# Design review: a helical minibinder against NmtR

Target, the bacterial HTH-type transcriptional regulator NmtR: MVSMVTAETRRDASPLSVADAERLAEIMQALASPARLRILSMLSARPSTVTELSEQLQIGQTTVSNHLRLLRHLSLVTGSRAGRHIHYSLFDDHVTELLDEAIGHLEHLPRGG

Starting binder, a 70-residue minibinder: SANLTPAEKEIRAKHNRRNSRYVQRKFRKLGMEAEADEVGRRVAEYLANEDFEKAERLLMAAKRELWRLQ

Modelled complex:
Amino acid sequence: MVSMVTAETRRDASPLSVADAERLAEIMQALASPARLRILSMLSARPSTVTELSEQLQIGQTTVSNHLRLLRHLSLVTGSRAGRHIHYSLFDDHVTELLDEAIGHLEHLPRGG
Amino acid sequence: SANLTPAEKEIRAKHNRRNSRYVQRKFRKLGMEAEADEVGRRVAEYLANEDFEKAERLLMAAKRELWRLQ
């Protein structure tokens, strides 16, 4: 009875591949921006156009559009066309969960610590 | 408070329905079934009246509570 080594041992011990780590790092770099975090937070609350984001965040429309292009490329946001405007939202519930877990962690950190 | 086109209304409604299911799932994972049911009922009522801003405010308030509880 020598074949009791299970797939569990192999799966649980493996680190992220280099390719997966590079892709995840790119996503994490996109989140390392206060402006982009503020955009994501607004989109979590409701779908928004570039104009609505620009007005609410006080960020120029071109800058907002550039942020959204990056976030869309990385599947952090998605757009739905309604007439002449694109309404952006978070890509899916996985992105929502990621953002909420980060905010939840922040809420539990000690002040000045 | 601009008048929304039918397409814009559907975008807002779809987002609020998805967000409501997400918040309800989070409350249920914490054993807070009554709170989950209340959110679902109130969001459905607001969406039936096309009160999208009220649904959004309710769901954001619920998320803020969940942030503190997790």

The modelled site on NmtR had two main parts. One comprised L43 through P47 together with the strand residues S80, A82 and H87. The other was an acidic helical face carrying D93, E97, D100 and E101. The binder met them with helices 1 and 3, placing its I11, H15, E56 and M60 against the first part and its R18, Y22, K26 and W67 against the second, while its K63 reached both.

All structures were computed, and every reported effect rests on a prediction model's assessment of the interface rather than on a measurement. Each step made one or more swaps in the parent sequence, meaning the best binder up to that point.

## 1. K63E

K63E was predicted to bind far worse than the starting sequence. On binder helix 3, K63 had hydrogen-bonded to target S44 and formed a salt bridge with target D100. The variant could not be placed reliably, so its contacts were unknown, but repulsion between the new glutamate and D100 was a likely cause. The swap was dropped.

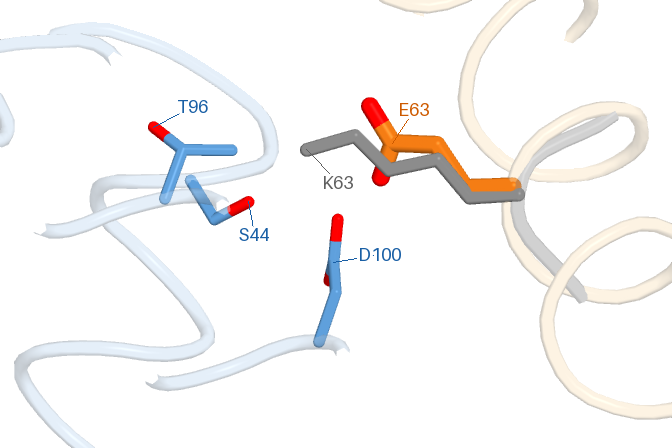
K63E, overlaid on the parent's pose, with the old side chain in gray, the new one in orange and target S44, T96 and D100 in blue. The close-ups each come from a single predicted structure, whose polar contacts are dashed; only those that persist from model to model count as bonds in the text.

## 2. K63R

K63R was predicted to improve binding and entered the parent sequence. Arginine kept the hydrogen bond to target S44 and the salt bridge with target D100, and also bonded to the S44 backbone, which binder H15 ceased to do. Its broad guanidinium group can donate hydrogen bonds in several directions, and probably spanned these partners better than lysine's amine.

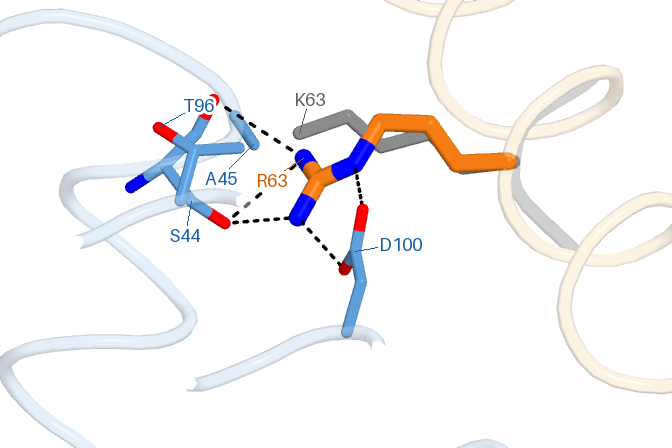
K63R beside target S44, A45, T96 and D100.

## 3. D51E

With D51E, predicted affinity was essentially unchanged. Neither acid made a lasting contact with the target from this binder loop. Elsewhere, binder A7 settled against target A82 without evident benefit, and the parent sequence was retained.

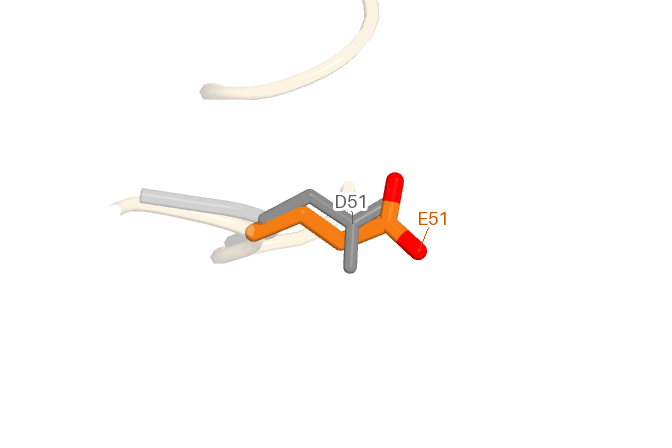
D51E, with no target residue near enough to be drawn.

## 4. E8F

E8F ranked worse than the parent sequence and was discarded. In the parent, E8 on binder helix 1 both rested against target H87 and hydrogen-bonded to it. Phenylalanine preserved the packing but could not form the bond, which suggested that a polar partner suited this histidine better than an aromatic ring.

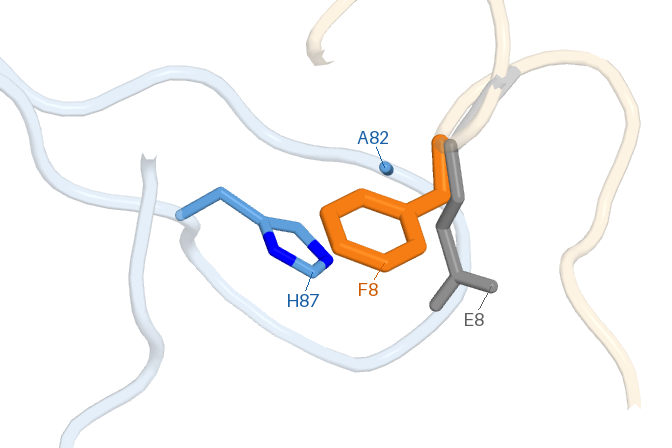
E8F with target A82 and H87.

## 5. Y22M + R25V + E53V + E56G

Predicted affinity was far lower with Y22M + R25V + E53V + E56G, and none was kept. On helix 1, binder Y22 had lain across target D93, T96 and E97 and hydrogen-bonded to D100, while binder R25 paired with target E97. On helix 3, binder E56 had formed a salt bridge with target R46, which binder E53 only grazed. No dependable binding arrangement emerged. Removing polar groups from both parts of the interface may have been too much, though no single swap could be blamed.

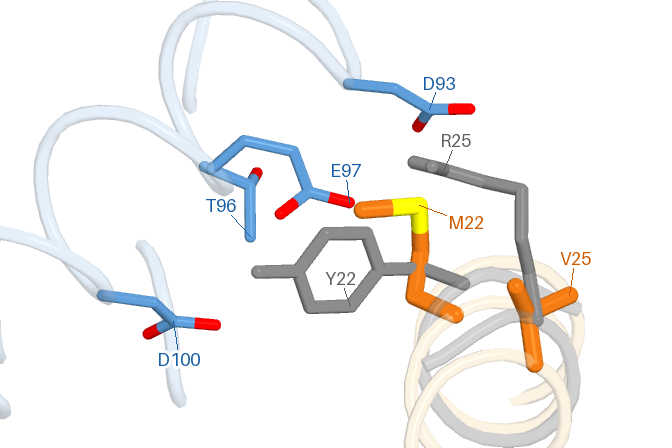
Y22M and R25V with target D93, T96, E97 and D100.

## 6. R25K

R25K ranked about level with the parent sequence, which stayed in place. The arginine on binder helix 1 had formed a salt bridge with target E97, whereas lysine found no consistent partner. That bridge therefore seemed dispensable, perhaps because binder K26 also supplied positive charge to the acidic face.

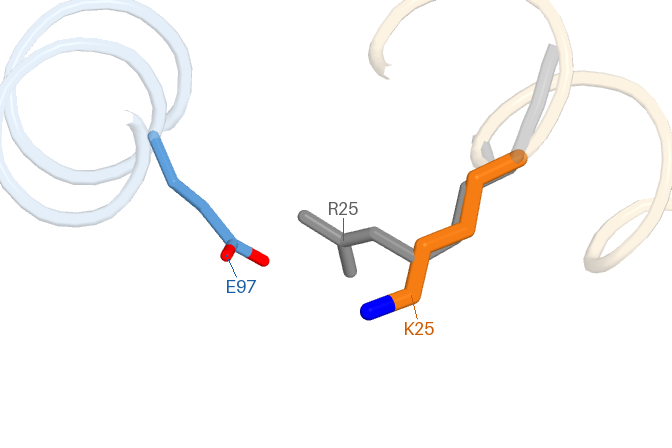
R25K and target E97.

## 7. E56F

E56F made no appreciable difference to predicted binding and was not adopted. The glutamate on binder helix 3 had packed against target R46 and paired with its charge; phenylalanine instead lay against target R46 and P47. Binder H15 shifted its hydrogen bonding from the backbone of target L43 to that of S44 and A45. Binder E8 lost its bond to target H87, while binder R12 no longer held its charge near target R46. These gains and losses may have cancelled.

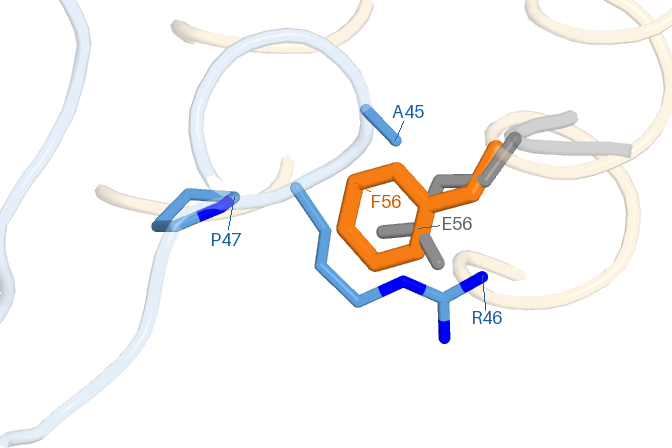
E56F next to target A45, R46 and P47.

## 8. I11E + R18M + E53R + R63L

The combination I11E + R18M + E53R + R63L was predicted to impair binding severely and was rejected. The model gave no trustworthy placement, leaving only the old contacts as a guide. Binder I11 had nestled against target P47, S80 and H87, where a charge might be costly to bury. Binder R18 and R63 had formed salt bridges with target D93 and D100, respectively, which methionine and leucine cannot do. E53R also introduced a positive charge at a position near target R46. Any of these could have contributed.

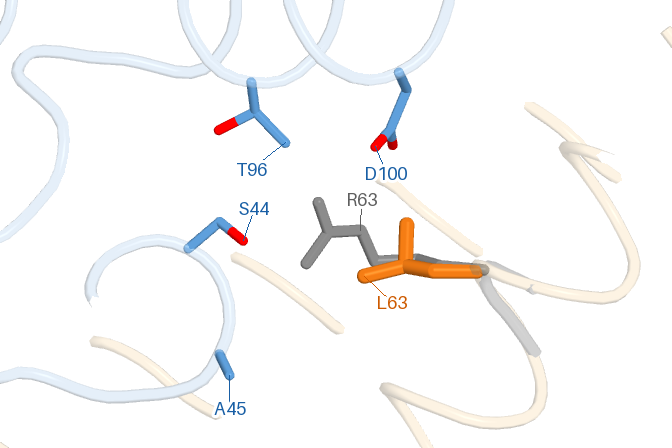
R63L, overlaid on the parent's pose, with target S44, A45, T96 and D100.

## 9. Y22R

Y22R was predicted to weaken binding, so tyrosine stayed. Arginine formed salt bridges with target E97 and D100, but of the tyrosine's packing against D93, T96 and E97, only that on T96 remained. Binder I11 also lost its packing on target S80, binder R18 its packing on target D93, and binder K26 its bridge to target E101. Even on this acidic face, the ring's broad contact appeared to be worth more than added charge.

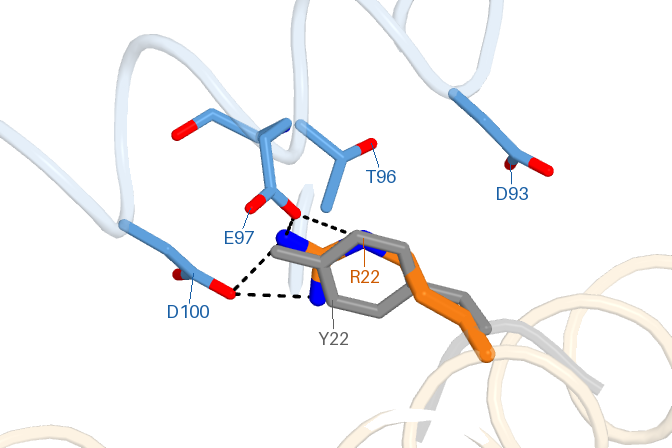
Y22R facing target D93, T96, E97 and D100.

## 10. N19L + D51E + R57E + W67R

Predicted affinity was higher with N19L + D51E + R57E + W67R, and all four swaps joined the parent sequence. On binder helix 3, W67 had packed against target D100 and I103 and hydrogen-bonded to D100. Arginine extended that packing to target G104 and formed salt bridges with D100 and E107. Binder N19 had bonded to the backbone of target S44, whereas leucine only brushed S44 and T96. Binder positions 51 and 57 had no regular target partner before or after.

Elsewhere, binder R25 gained a bridge to target D93, binder A7 met target A82, and binder Q70 lost its backbone bond to target H108. W67R offered the most plausible explanation, since it matched the local negative charge, but it was never tested alone.

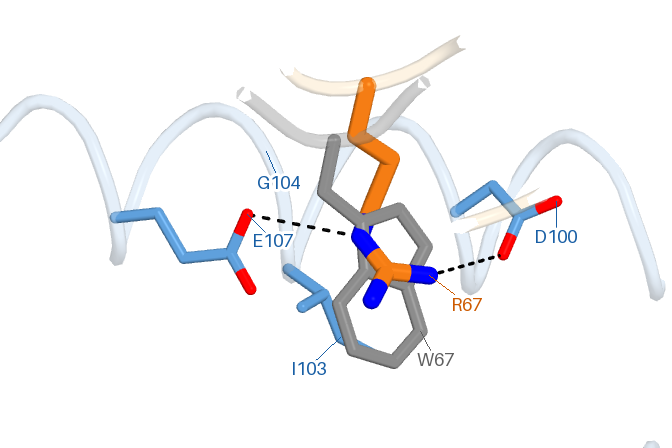
W67R with target D100, I103, G104 and E107.

## 11. A7I + I11F + H15T + R67V

A7I + I11F + H15T + R67V ranked far worse and was set aside. The larger residues at binder positions 7 and 11 kept the same target partners. Binder H15 had covered target A45, R46 and P47 and bonded to the A45 backbone, but threonine reached only P47. Valine at binder position 67 gave up the bridges to target D100 and E107 and the packing on I103. The shortened side chains were the likelier culprits, although their effects could not be separated from the rest.

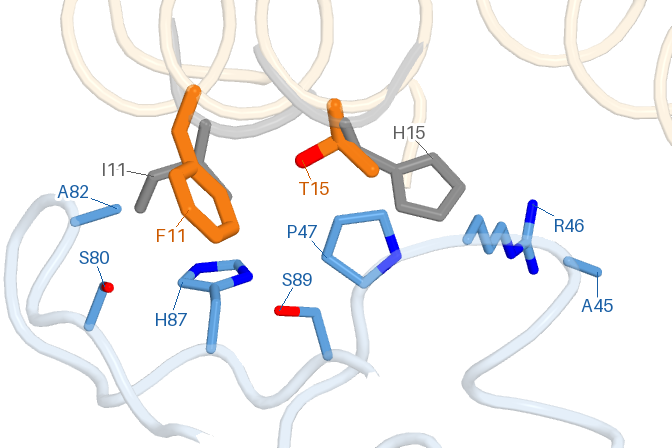
I11F and H15T among target A45, R46, P47, S80, A82, H87 and S89.

## 12. T5S

T5S was predicted to bind about as well as the parent sequence. The position lay in a loop near the binder's N terminus, where neither residue engaged the target consistently, so the missing methyl group presumably mattered little. Threonine was retained.

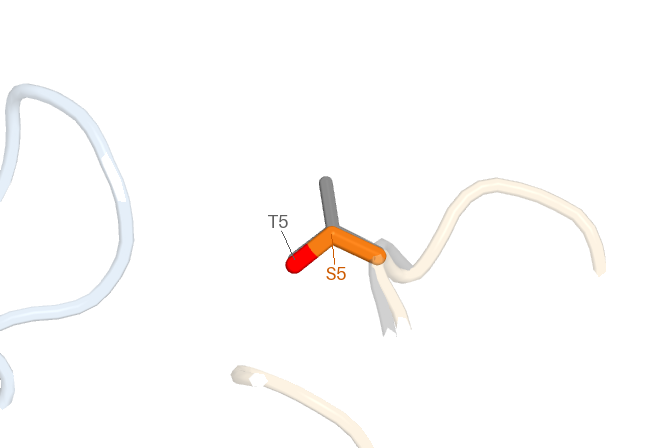
T5S, with no target residue within drawing range.

## 13. E8F + R12F + Y22W + E56D

Together, E8F + R12F + Y22W + E56D were predicted to weaken binding greatly and were not carried forward. The contacts did not account for so large a drop. Binder F8 still touched target H87, and binder F12 lay against target R46, P47 and H87 without arginine's like charge. Binder W22 covered target D93, T96, E97 and D100, hydrogen-bonding to E97 in place of D100. Binder D56 kept the bridge to target R46 but lost the packing, and binder H15 no longer packed against target A45. Only E8F had been tried alone, and it had ranked worse.

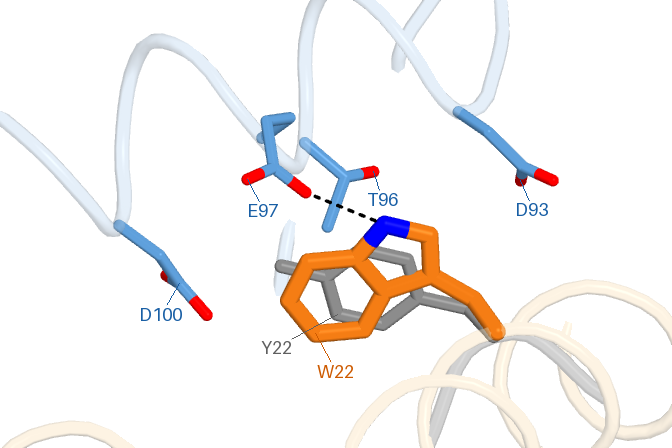
Y22W beside target D93, T96, E97 and D100.

## 14. Y46F

The ranking hardly moved with Y46F. This residue sat on binder helix 2 and had no persistent contact with NmtR, with or without its hydroxyl. The parent sequence kept tyrosine.

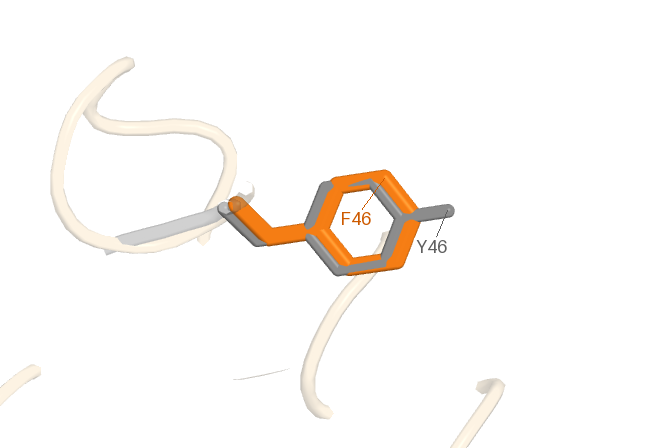
Y46F on the binder, with no target residue close enough to show.

## 15. N49R

N49R left predicted affinity about where it was and was not kept. Neither side chain engaged the target steadily from binder helix 2. Extra positive charge apparently offered little without an acidic partner within reach.

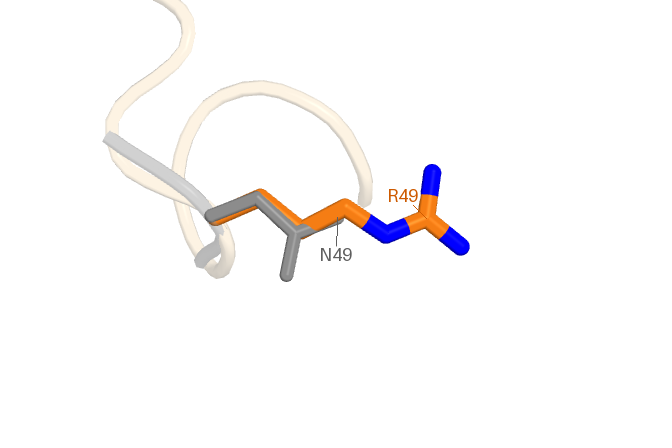
N49R, too far from the target for any of its residues to be drawn.

## 16. R63L

With R63L, the binder was predicted to bind worse, and arginine was retained. Leucine only skimmed target D100, losing the salt bridge and the hydrogen bonds to the side chain and backbone of target S44. Binder H15 picked up a bond to the S44 backbone, while binder R25 lost its bridge to target D93. Alongside steps 1 and 2, this pointed to a preference for a positively charged hydrogen-bond donor here.

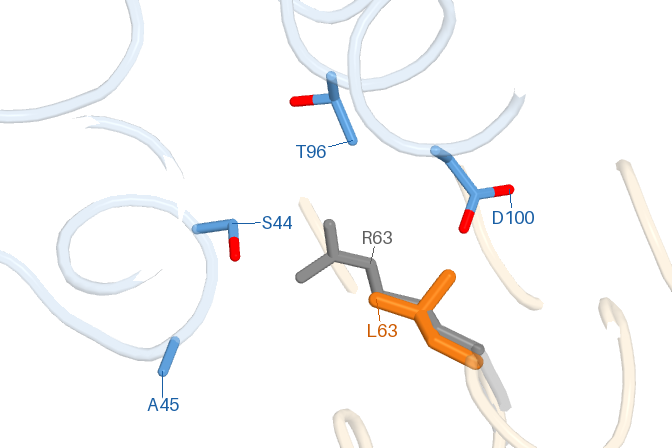
R63L with target S44, A45, T96 and D100.

## 17. S20A + Y22R + Q24E + E53D

S20A + Y22R + Q24E + E53D gave a far lower predicted affinity, leaving the parent sequence unchanged. As in step 9, binder R22 traded broad packing for bridges to target E97 and D100, and binder K26 lost its bridge to target E101. Binder positions 20 and 24 made no sustained target contact, and binder D53 preserved the bridge to target R46. Y22R probably contributed, but the contacts did not show why this drop was larger.

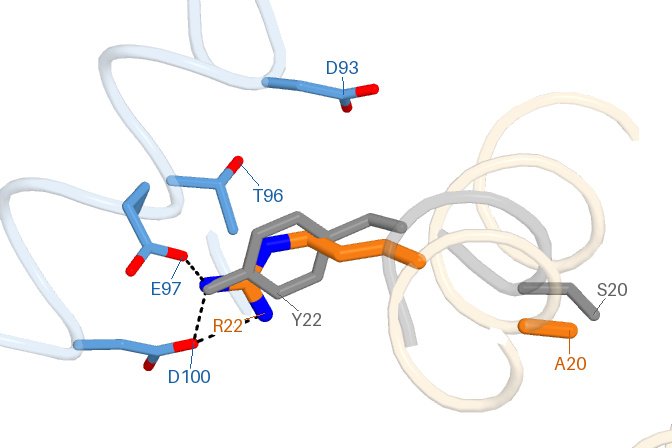
Y22R and S20A with target D93, T96, E97 and D100.

## 18. N16F

N16F was predicted to strengthen binding and became part of the parent sequence. The asparagine on binder helix 1 had no stable target contact, and phenylalanine touched target A45 and R46 only lightly. However, binder E56 gained packing against target A45, and the charge of binder R12 no longer sat close to target R46. The ring may thus have helped indirectly, by rearranging its neighbours.

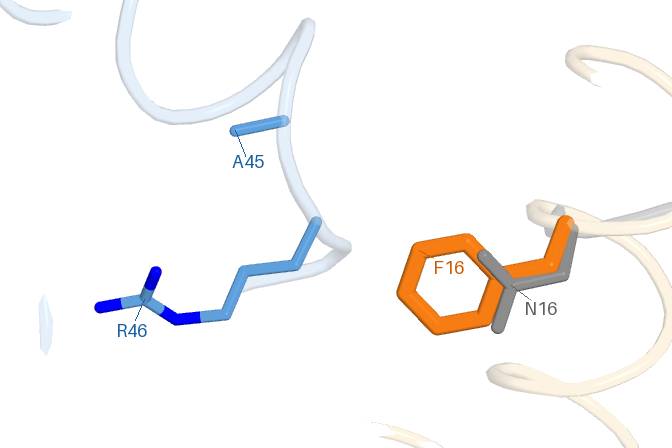
N16F near target A45 and R46.

## 19. R18E + R25M + K26Q + R63Q

R18E + R25M + K26Q + R63Q ranked far worse and was dropped. Binder R18 had rested on target D93, binder R25 had paired with that same acid, and binder K26 with target E97 and E101. Binder R63 had linked target S44 and D100. The variant had no reliable modelled position, plausibly because so much of the positive charge facing the acidic helix had been removed or reversed.

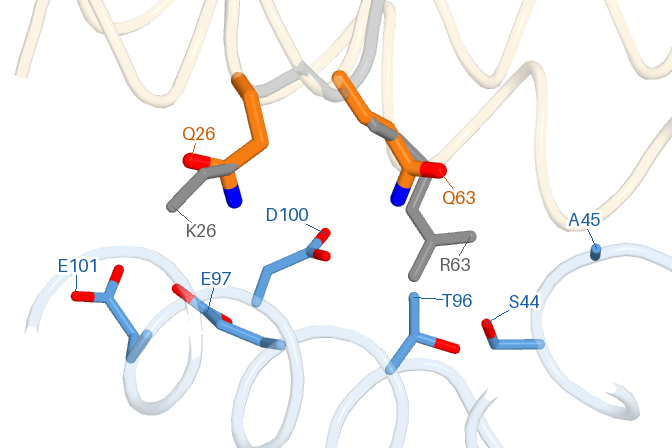
R63Q and K26Q, overlaid on the parent's pose, with target S44, A45, T96, E97, D100 and E101.

## The resulting design and what NmtR favored

The best design came from step 18 and carried N16F + N19L + D51E + R57E + K63R + W67R. It ranked far better than the start, and its interface was predicted with confidence.

Final binder: SANLTPAEKEIRAKHFRRLSRYVQRKFRKLGMEAEADEVGRRVAEYLANEEFEKAEELLMAARRELRRLQ

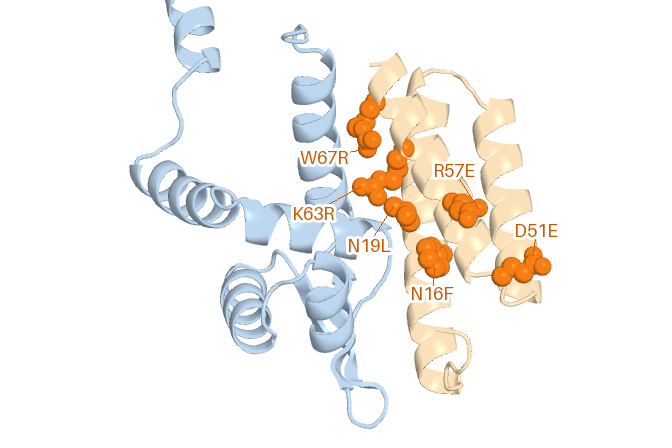
The final complex, with the target in pale blue, the binder in pale orange and side chains that differ from the start as orange spheres.

The predictions favored positive side chains placed directly against the target's acidic helix. The clearest case was binder position 63, where arginine joined target S44 to D100 and outranked lysine, while leucine and especially glutamate lowered predicted affinity. Binder R67, paired with target D100 and E107, and binder K26, paired with target E97 and E101, fitted the same pattern, though their support came only from combined swaps. Binder position 22 instead favored tyrosine over arginine, with its ring across target D93, T96 and E97 and a hydrogen bond to D100.

Around target A45 through P47 and the neighbouring strands, the favored binder had a polar E8, a hydrophobic I11, an H15 that both packed and hydrogen-bonded, and an aromatic F16. Single swaps supported the choices at positions 8 and 16, while those at 11 and 15 were less certain. Binder position 56 accepted glutamate or phenylalanine, and the single swaps at 5, 25, 46, 49 and 51 made little difference.

The predictions argued against phenylalanine at binder position 8, arginine at 22, loss of the positive charge at 63, and removing several charged or polar contacts at once.